Editing a minibinder against an Achromatium enzyme

The target is a nucleoprotein/polynucleotide-associated enzyme from unclassified Achromatium.

Target sequence: MKNALQEQLLKHGLVNKSKAQQVRKEQRKQAKNSSNQTKELVAKSMAEKVARDRELNRQKELKQTAKAHKILIKQFIEQHRLNEPHADQVYNFTHDSNIKRIYVTSNQKDRLIKSKLAIVYWQDRYSLIEVEAANKIRELSKEIFIFIAPPQDQTADEEYYADFQIPDDLMW

Starting binder sequence: SRRDLYQAMRFKIRRLLREARGDPEMYARFERAYPILLRLFRLMRAGGASEEALQELFREFVERVQ

Folding the sequences together gives this model.
């Protein structure tokens, strides 16, 4: 009884020994593959984090550049602003679909008509500036509204308008 | 003055027409909206309309063309 039971256990141990060796081989192979998959997942996760960090840094730099640009534009407009607090002449111009007004001196009104002055819209305010300054603002930003009256053109424009009557003057 | 108001409108109207000559769909919109301009011109000549009414007609014209 003892020897037969012990041999049965050894028989099972022999068969299980071969199977246990095969199982250890597969477990070692699976642990190696799992470790490789973990390293690959960690590397992918780190690469994704690096990409997100680079994109966040780029967005931060873009915001700081845009902020600095707005400050420069503001300072430039304030430096070149010609608006006079006691000016009493109304000058009408179009911004989008709306007629807007600014108050200018008689001299400034004449210079606006002659395309020597421009009107810039910045931070909810219209500023009167030299056309040369307005052109510099255009180089800095394409989004800022700038109005320049057209030069008085006597010849080329008439052909463009022949299809519809648009009177030169309605009142006087 | 109303003359100055009209000149600002006329500048925009002429610019829109010039742009429309290069764009058949915009030209068609300009043509359909042109009666609004005729009404605007008539009201400005007559002199009885408020500036707000004149600017509303002008804005309607521009919005239909653009």
């Amino acid at each position: 009884m003892k020897n037969a039971l012990q041999e049965q256990l050894l028989k099972h141990g022999l068969v299980n020994k071969s199977k246990a060796q095969q199982v250890r081989k597969e477990q070692r192979k699976q642990a190696k593959n799992s470790s490789n998959q973990t390293k690959e997942l960690v590397a992918k996760s780190m690469a994704e984090k690096v990409a997100r960090d680079r994109e966040l840094n780029r967005q931060k730099e873009l915001k700081q550049t845009a902020k600095a640009h707005k400050i420069l534009i503001k300072q430039f407009i304030e430096q070149h602003r010609l608006n006079e607090p006691h000016a009493d002449q109304v000058y009408n111009f179009t911004h989008d679909s709306n007629i807007k007004r600014i108050y200018v001196t008689s001299n400034q009104k004449d210079r606006l008509i002659k395309s020597k002055l421009a009107i810039v819209y910045w931070q909810d305010r219209y500023s009167l500036i030299e056309v040369e300054a307005a052109n510099k603002i255009r180089e800095l930003s394409k989004e800022i509204f700038i109005f320049i009256a057209p030069p008085q053109d006597q010849t080329a424009d008439e052909e463009y308008y022949a299809d519809f009557q648009i009177p030169d003057d309605l009142m006087w | 003055s109303r003359r100055d108001l009209y000149q600002a409108m006329r500048f925009k109207i002429r610019r829109l027409l010039r742009e429309a000559r290069g764009d058949p769909e915009m030209y068609a919109r300009f043509e359909r909206a042109y009666p609004i301009l005729l009404r605007l011109f008539r009201l400005m000549r007559a002199g009885g309309a408020s500036e707000e009414a004149l600017q509303e007609l002008f804005r309607e014209f521009v919005e239909r063309v653009q």

All structures and binding outcomes here are computed predictions, not laboratory measurements.

Trial 1. R2L/F41V changes two residues of the starting design, which serves as the first template. Arg2, in helix 1, rests against target Trp172, and Phe41, in helix 2, covers target Ile166, Pro167 and Leu170. With both edits applied, predicted binding is reduced, and the template stays. The variant has no reliable bound pose. Valine may be too short to cover that hydrophobic patch, although its effect cannot be separated from the loss of Arg2.

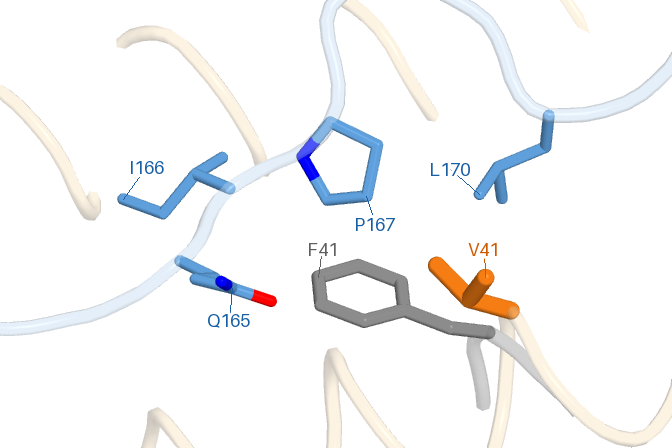
F41V, overlaid on the template's pose, with the old side chain in gray, the new one in orange, and target residues including Ile166, Pro167 and Leu170 in blue. The close-ups each come from a single predicted structure, whose polar contacts are dashed; the text follows the consensus of the predictions, so the two can differ.

Trial 2. Y6H replaces a helix 1 tyrosine that hydrogen-bonds to the backbone of target Pro167 and lies against Pro167, Asp169 and Leu170. Per the model, binding moves downward relative to the template, so the edit is dropped. The binder can no longer be placed with confidence. Histidine, being shorter and more polar, probably cannot supply both the hydrogen bond and the packing.

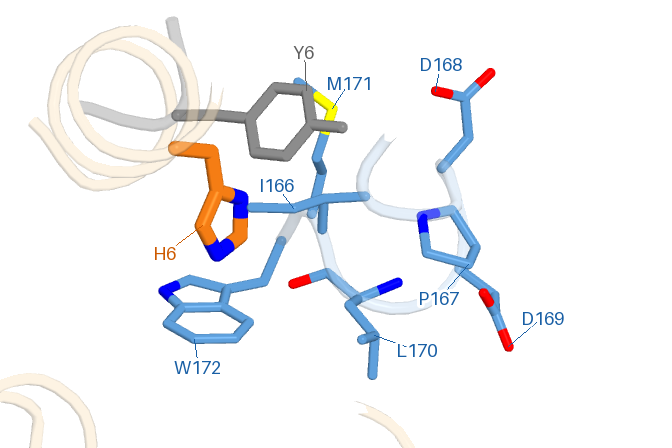
Y6H beside the target segment from Ile166 to Trp172.

Trial 3. F30R puts arginine in place of a helix 2 phenylalanine that touches target Phe164. The variant is predicted to associate less readily than the template and is set aside. No dependable complex emerges, perhaps because a flexible, charged side chain is a poor substitute in a nonpolar contact between two rings.

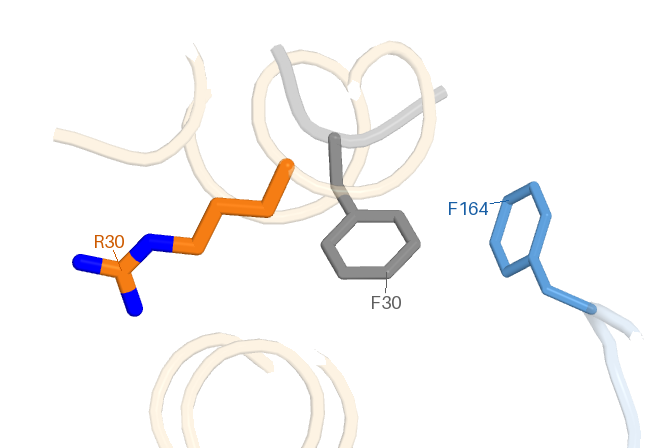
F30R, overlaid on the template's pose, with target Phe164.

Trial 4. R10L/R45F exchanges two binder arginines for hydrophobic residues. Arg10, in helix 1, forms a salt bridge with target Asp168 and a hydrogen bond to the Pro167 backbone, while Arg45, in helix 2, leans on target Leu170. If these edits were made, binding would be expected to suffer, so neither is kept. The modelled pose is uncertain. Leucine can form neither polar bond of Arg10, a plausible cause, but the ring at position 45 may contribute.

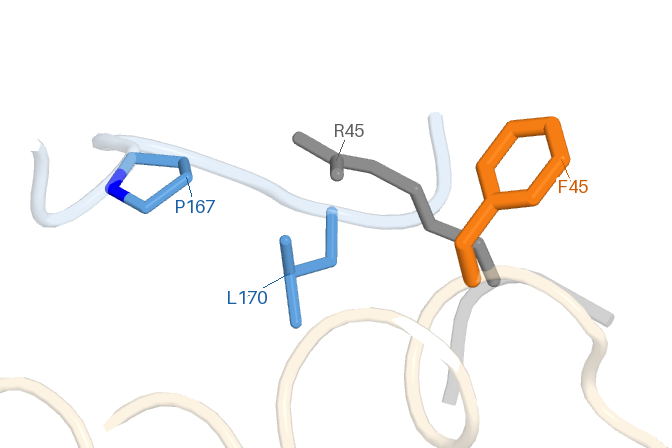
R45F, overlaid on the template's pose, with target Pro167 and Leu170.

Trial 5. R14Y alters a helix 1 arginine that lies against target Tyr161 and Ile166. By prediction, the variant should bind more tightly than the template, and it becomes the new template. Tyr14 keeps both partners, which suggests that an aromatic ring suits these largely nonpolar neighbors better than a charged chain does. Elsewhere, binder Arg10 gains contact with target Ile166, and binder Lys12 gains a hydrogen bond to the backbone of target Asp96. Binder Tyr6 and Phe11 lose contact with target Asp169 and Phe147, respectively.

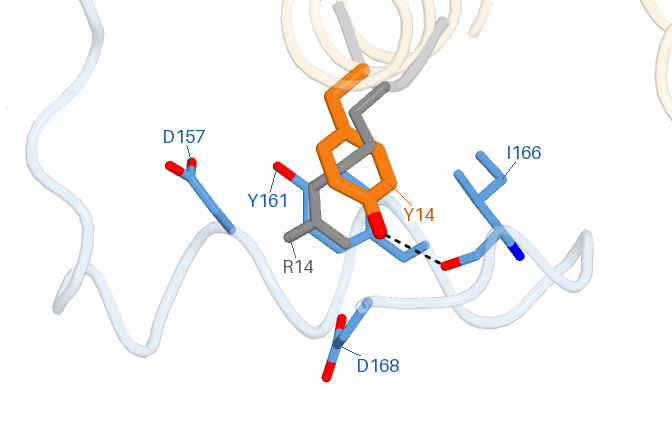
R14Y with target Asp157, Tyr161, Ile166 and Asp168.

Trial 6. F11N substitutes a small amide for a helix 1 ring that touches target Pro150. With the edit applied, predicted binding is roughly maintained, and the template is unchanged. Asn11 still reaches that proline, and binder Tyr6 regains target Asp169. A large hydrophobic residue appears unnecessary at position 11.

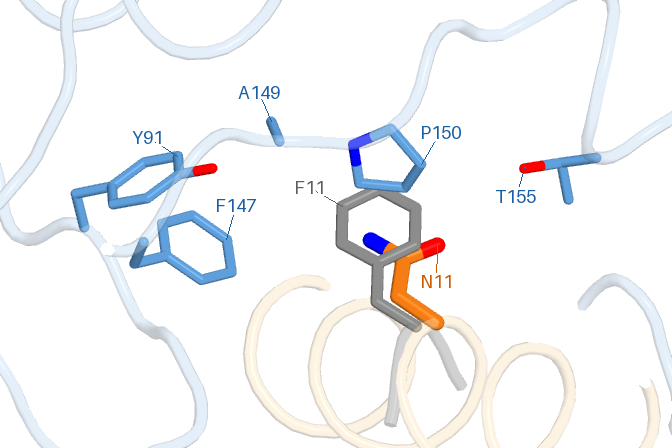
F11N with target Phe147, Ala149 and Pro150.

Trial 7. R59L replaces a helix 3 arginine that rests on target Ser97 and hydrogen-bonds to target Asn98. In the model, binding falls far below that of the template, and the edit is discarded. No trustworthy pose remains. This target loop is polar, and leucine's inability to form a side-chain hydrogen bond with it may explain the loss.

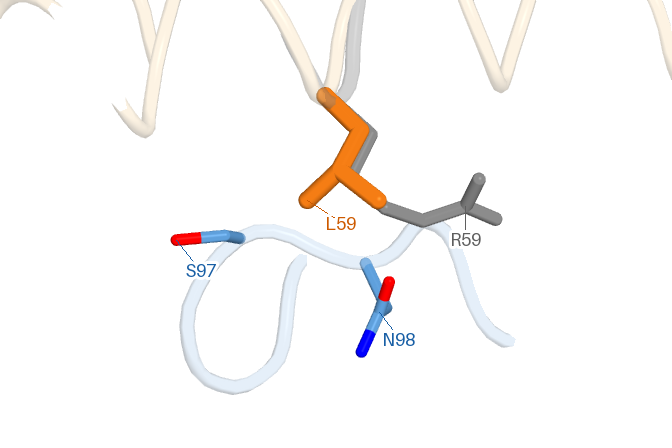
R59L with target Ser97 and Asn98.

Trial 8. M9H/L17Y changes two hydrophobic residues in helix 1. Met9 contacts target Ile99, and Leu17 sits against target Tyr161 and Phe164. The variant is predicted to associate far less readily than the template, which is retained. Its position on the target is unresolved. Histidine may be too polar for the isoleucine, or tyrosine too bulky beside the two rings; the paired edits leave both possibilities open.

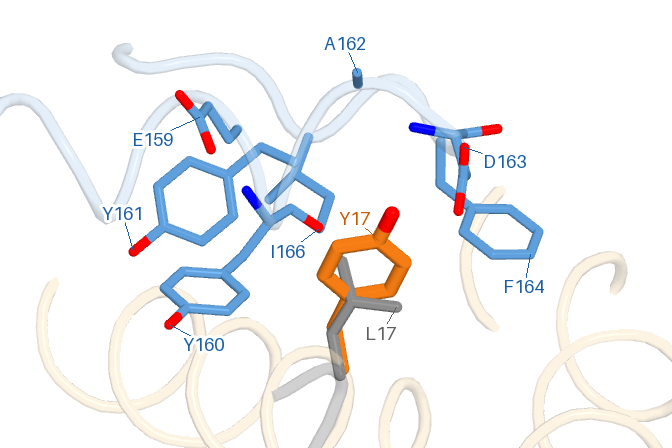
L17Y, overlaid on the template's pose, with target Tyr161, Phe164 and their neighbors.

Trial 9. R18E/Q55P alters Arg18 in helix 1, which only grazes target Gln154, and Gln55 in helix 3, which contacts target Ile99. Were these edits made, binding would be expected to weaken severely, so both are dropped. The model finds no convincing pose. Proline lacks a backbone amide hydrogen and may distort helix 3, while Glu18 might be repelled by the target's acidic stretch around Asp157.

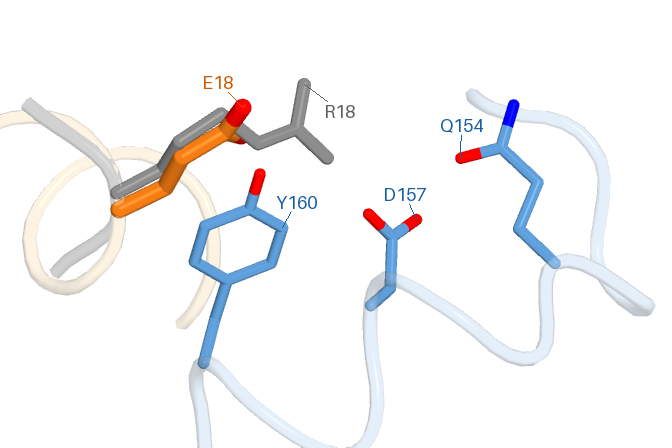
R18E, overlaid on the template's pose, with target Gln154, Asp157 and Tyr160.

Trial 10. F30Y adds a hydroxyl to the helix 2 ring that meets target Phe164. The variant is predicted to bind far less tightly than the template and is not kept. With no secure pose, contacts cannot explain why so small an edit costs so much. Since arginine also fares poorly here, the position may be intolerant of added polarity or length.

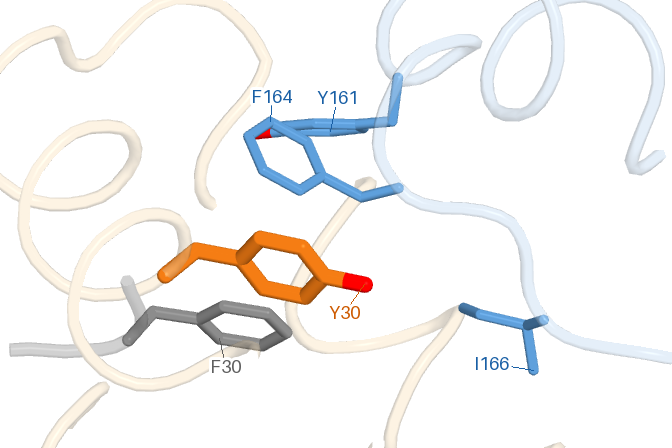
F30Y with target Tyr161, Phe164 and Ile166.

Trial 11. R21K/Q55E changes Arg21 in helix 1, which brushes target Tyr160, Tyr161 and Asp163, and Gln55 in helix 3, which lies on target Ile99. With the pair applied, predicted binding is enhanced, and both edits join R14Y in the template. Lys21 hydrogen-bonds to the backbone of target Tyr161. Glu55 keeps the isoleucine contact and adds a salt bridge to target Arg101, as suits a side chain with glutamine's shape and a negative charge. Either new bond, or both, could account for the gain.

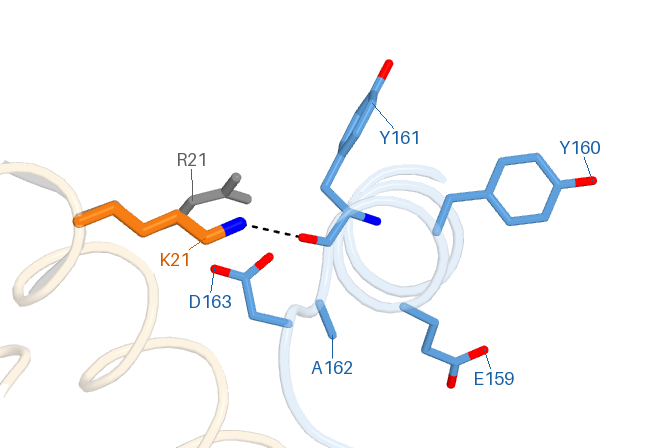
R21K beside the target segment from Glu159 to Asp163.

Trial 12. R59Y/E63K affects successive turns of helix 3. Arg59 contacts target Ser97 and hydrogen-bonds to Asn98, whereas binder Glu63 scarcely reaches that serine. Per the model, binding moves sharply downward, and the template stands. The variant cannot be docked reliably. Together with trial 7, this points to a need for arginine at position 59, although the charge reversal at 63 may also matter.

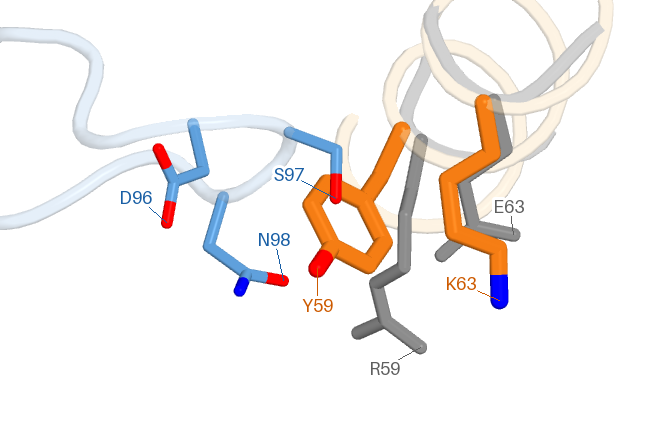
R59Y/E63K, overlaid on the template's pose, with target Asp96, Ser97 and Asn98.

Trial 13. R15E reverses the charge of a helix 1 residue that has no persistent contact with the target. The variant is predicted to associate far more readily than the template, so the edit is carried forward. Glu15 makes no lasting contact either, and the only addition is binder Arg3 against target Trp172. The contacts do not explain so large a gain. One possibility is that glutamate stabilizes the helix by easing repulsion among binder Lys12, Arg18 and their positively charged neighbors.

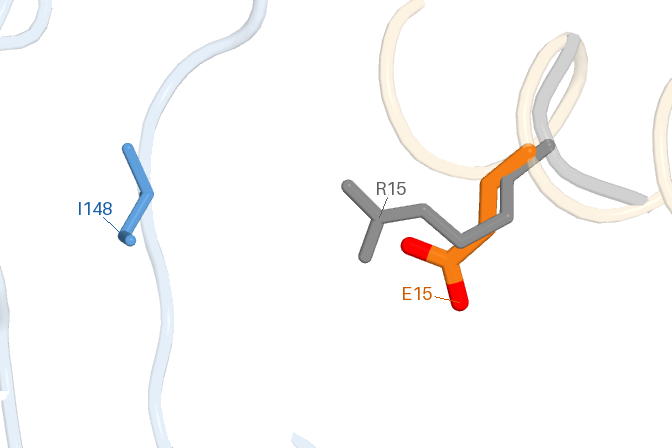
R15E with target Ile148.

Trial 14. K12Y/Q66R replaces Lys12 in helix 1, which lies on target Thr94 and hydrogen-bonds to the Asp96 backbone, and the binder's terminal Gln66, which just skims that aspartate. If these edits were made, modelled binding would be badly compromised, so the template is kept. Tyr12 still touches target Thr94 but lacks the hydrogen bond, and Arg66 has no stable partner. Binder Ala8 also loses its contact with target Phe93 and its backbone hydrogen bond to Thr94, and binder Glu63 loses a hydrogen bond to target Ser97. The bulky ring may pry this region apart, though neither edit is tested alone.

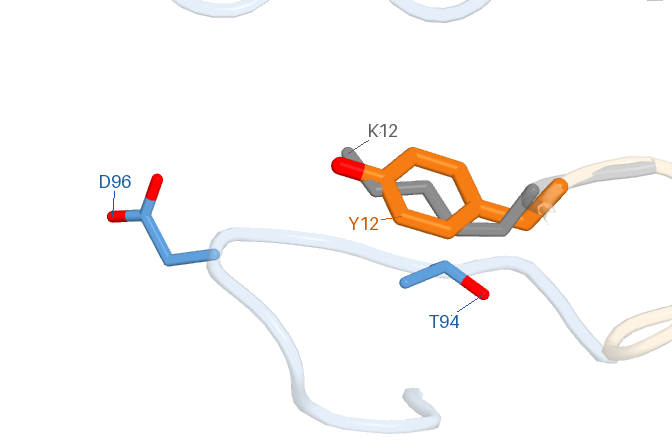
K12Y with target Thr94 and Asp96.

Trial 15. M9W/R10H changes adjacent residues in helix 1. Met9 touches target Ile99. Binder Arg10 now forms salt bridges with target Glu159 and Asp168, rests on Ile166 and hydrogen-bonds to the Pro167 backbone. According to the model, the variant should bind much less tightly than the template, and it is rejected. Its pose is poorly defined. Histidine, short and mostly neutral, is unlikely to sustain the arginine's network, and tryptophan may crowd the isoleucine.

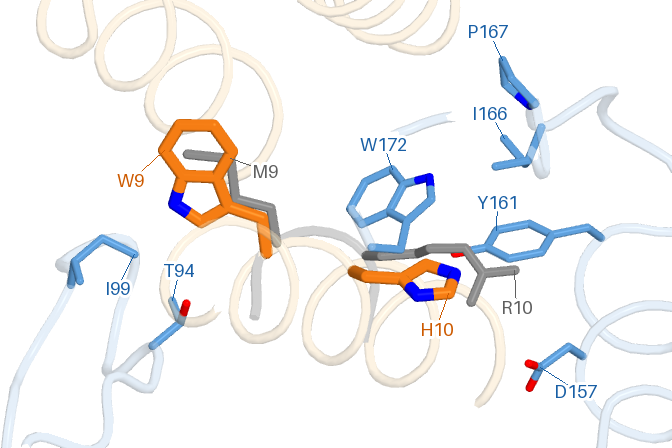
M9W/R10H with target Thr94, Ile99, Ile166 and Pro167.

Trial 16. F11Y/Y27S alters Phe11 in helix 1, which touches target Pro150, and Tyr27 in helix 2, which hydrogen-bonds to target Asp163 and lies against it and Phe164. With these edits applied, predicted binding is about the same, and the template stays. Tyr11 reaches target Ala149 as well as Pro150, while Ser27 has no regular contact. Binder Leu17 gains target Tyr161, but binder Arg3 loses target Trp172, and binder Tyr14 loses target Glu158 and Glu159. The gains may offset the losses, or Tyr27 may simply contribute little.

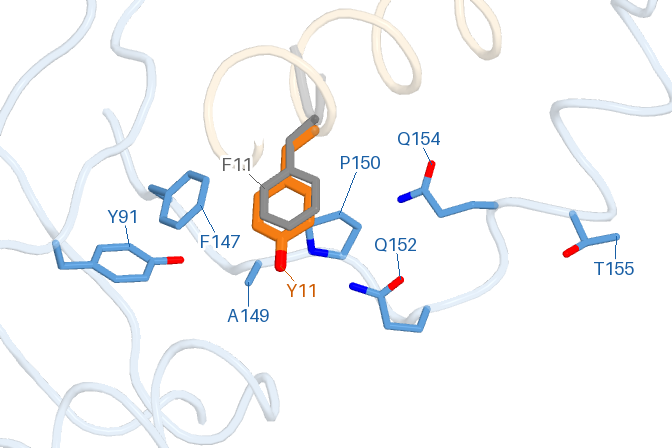
F11Y with target Phe147, Ala149 and Pro150.

The best design overall is R14Y/R15E/R21K/Q55E. It is predicted to bind far better than the starting design, and its interface is modelled with confidence.

Final binder sequence: SRRDLYQAMRFKIYELLREAKGDPEMYARFERAYPILLRLFRLMRAGGASEEALEELFREFVERVQ

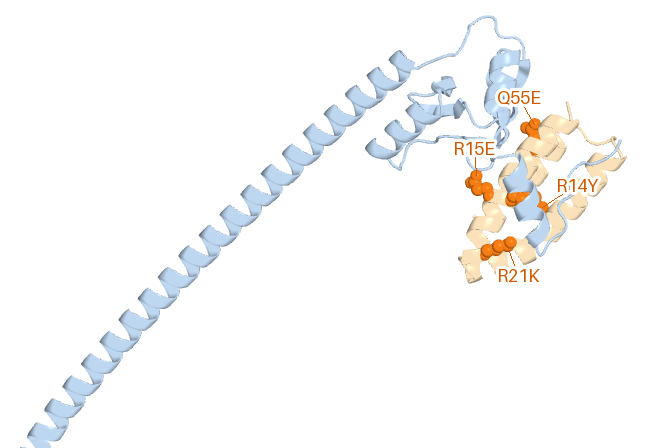
The whole final complex, with the target in pale blue, the binder in pale orange and the R14Y/R15E/R21K/Q55E side chains as orange spheres.

The predictions favor a binder that holds two parts of this target. The first is the C-terminal segment, where hydrophobic residues lie among acidic ones. Single edits support tyrosine at binder position 6, phenylalanine at 30, and tyrosine at 14, which in the final complex lies against target Glu158, Glu159 and Ile166. Paired edits suggest, less firmly, keeping binder Arg10 for its salt bridges and backbone hydrogen bond, and Leu17 and Phe41 for nonpolar packing.

The second part comprises the target's strands and loop from Asn92 to Arg101. Here the clearest preference is for binder Arg59 facing target Ser97 and Asn98. Paired edits also favor binder Met9 against target Ile99, binder Lys12 at the backbone of target Asp96, and binder Glu55 opposite target Arg101.

Glutamate is strongly favored over arginine at binder position 15 despite having no steady target partner, and position 11 accepts either an aromatic ring or a small amide. The predictions argue against polar groups at position 30 and against giving up the hydrogen bonds at 6 and 59. More tentatively, they discourage shrinking Phe41, placing rings at 9, 10, 12 or 17, and introducing proline into helix 3.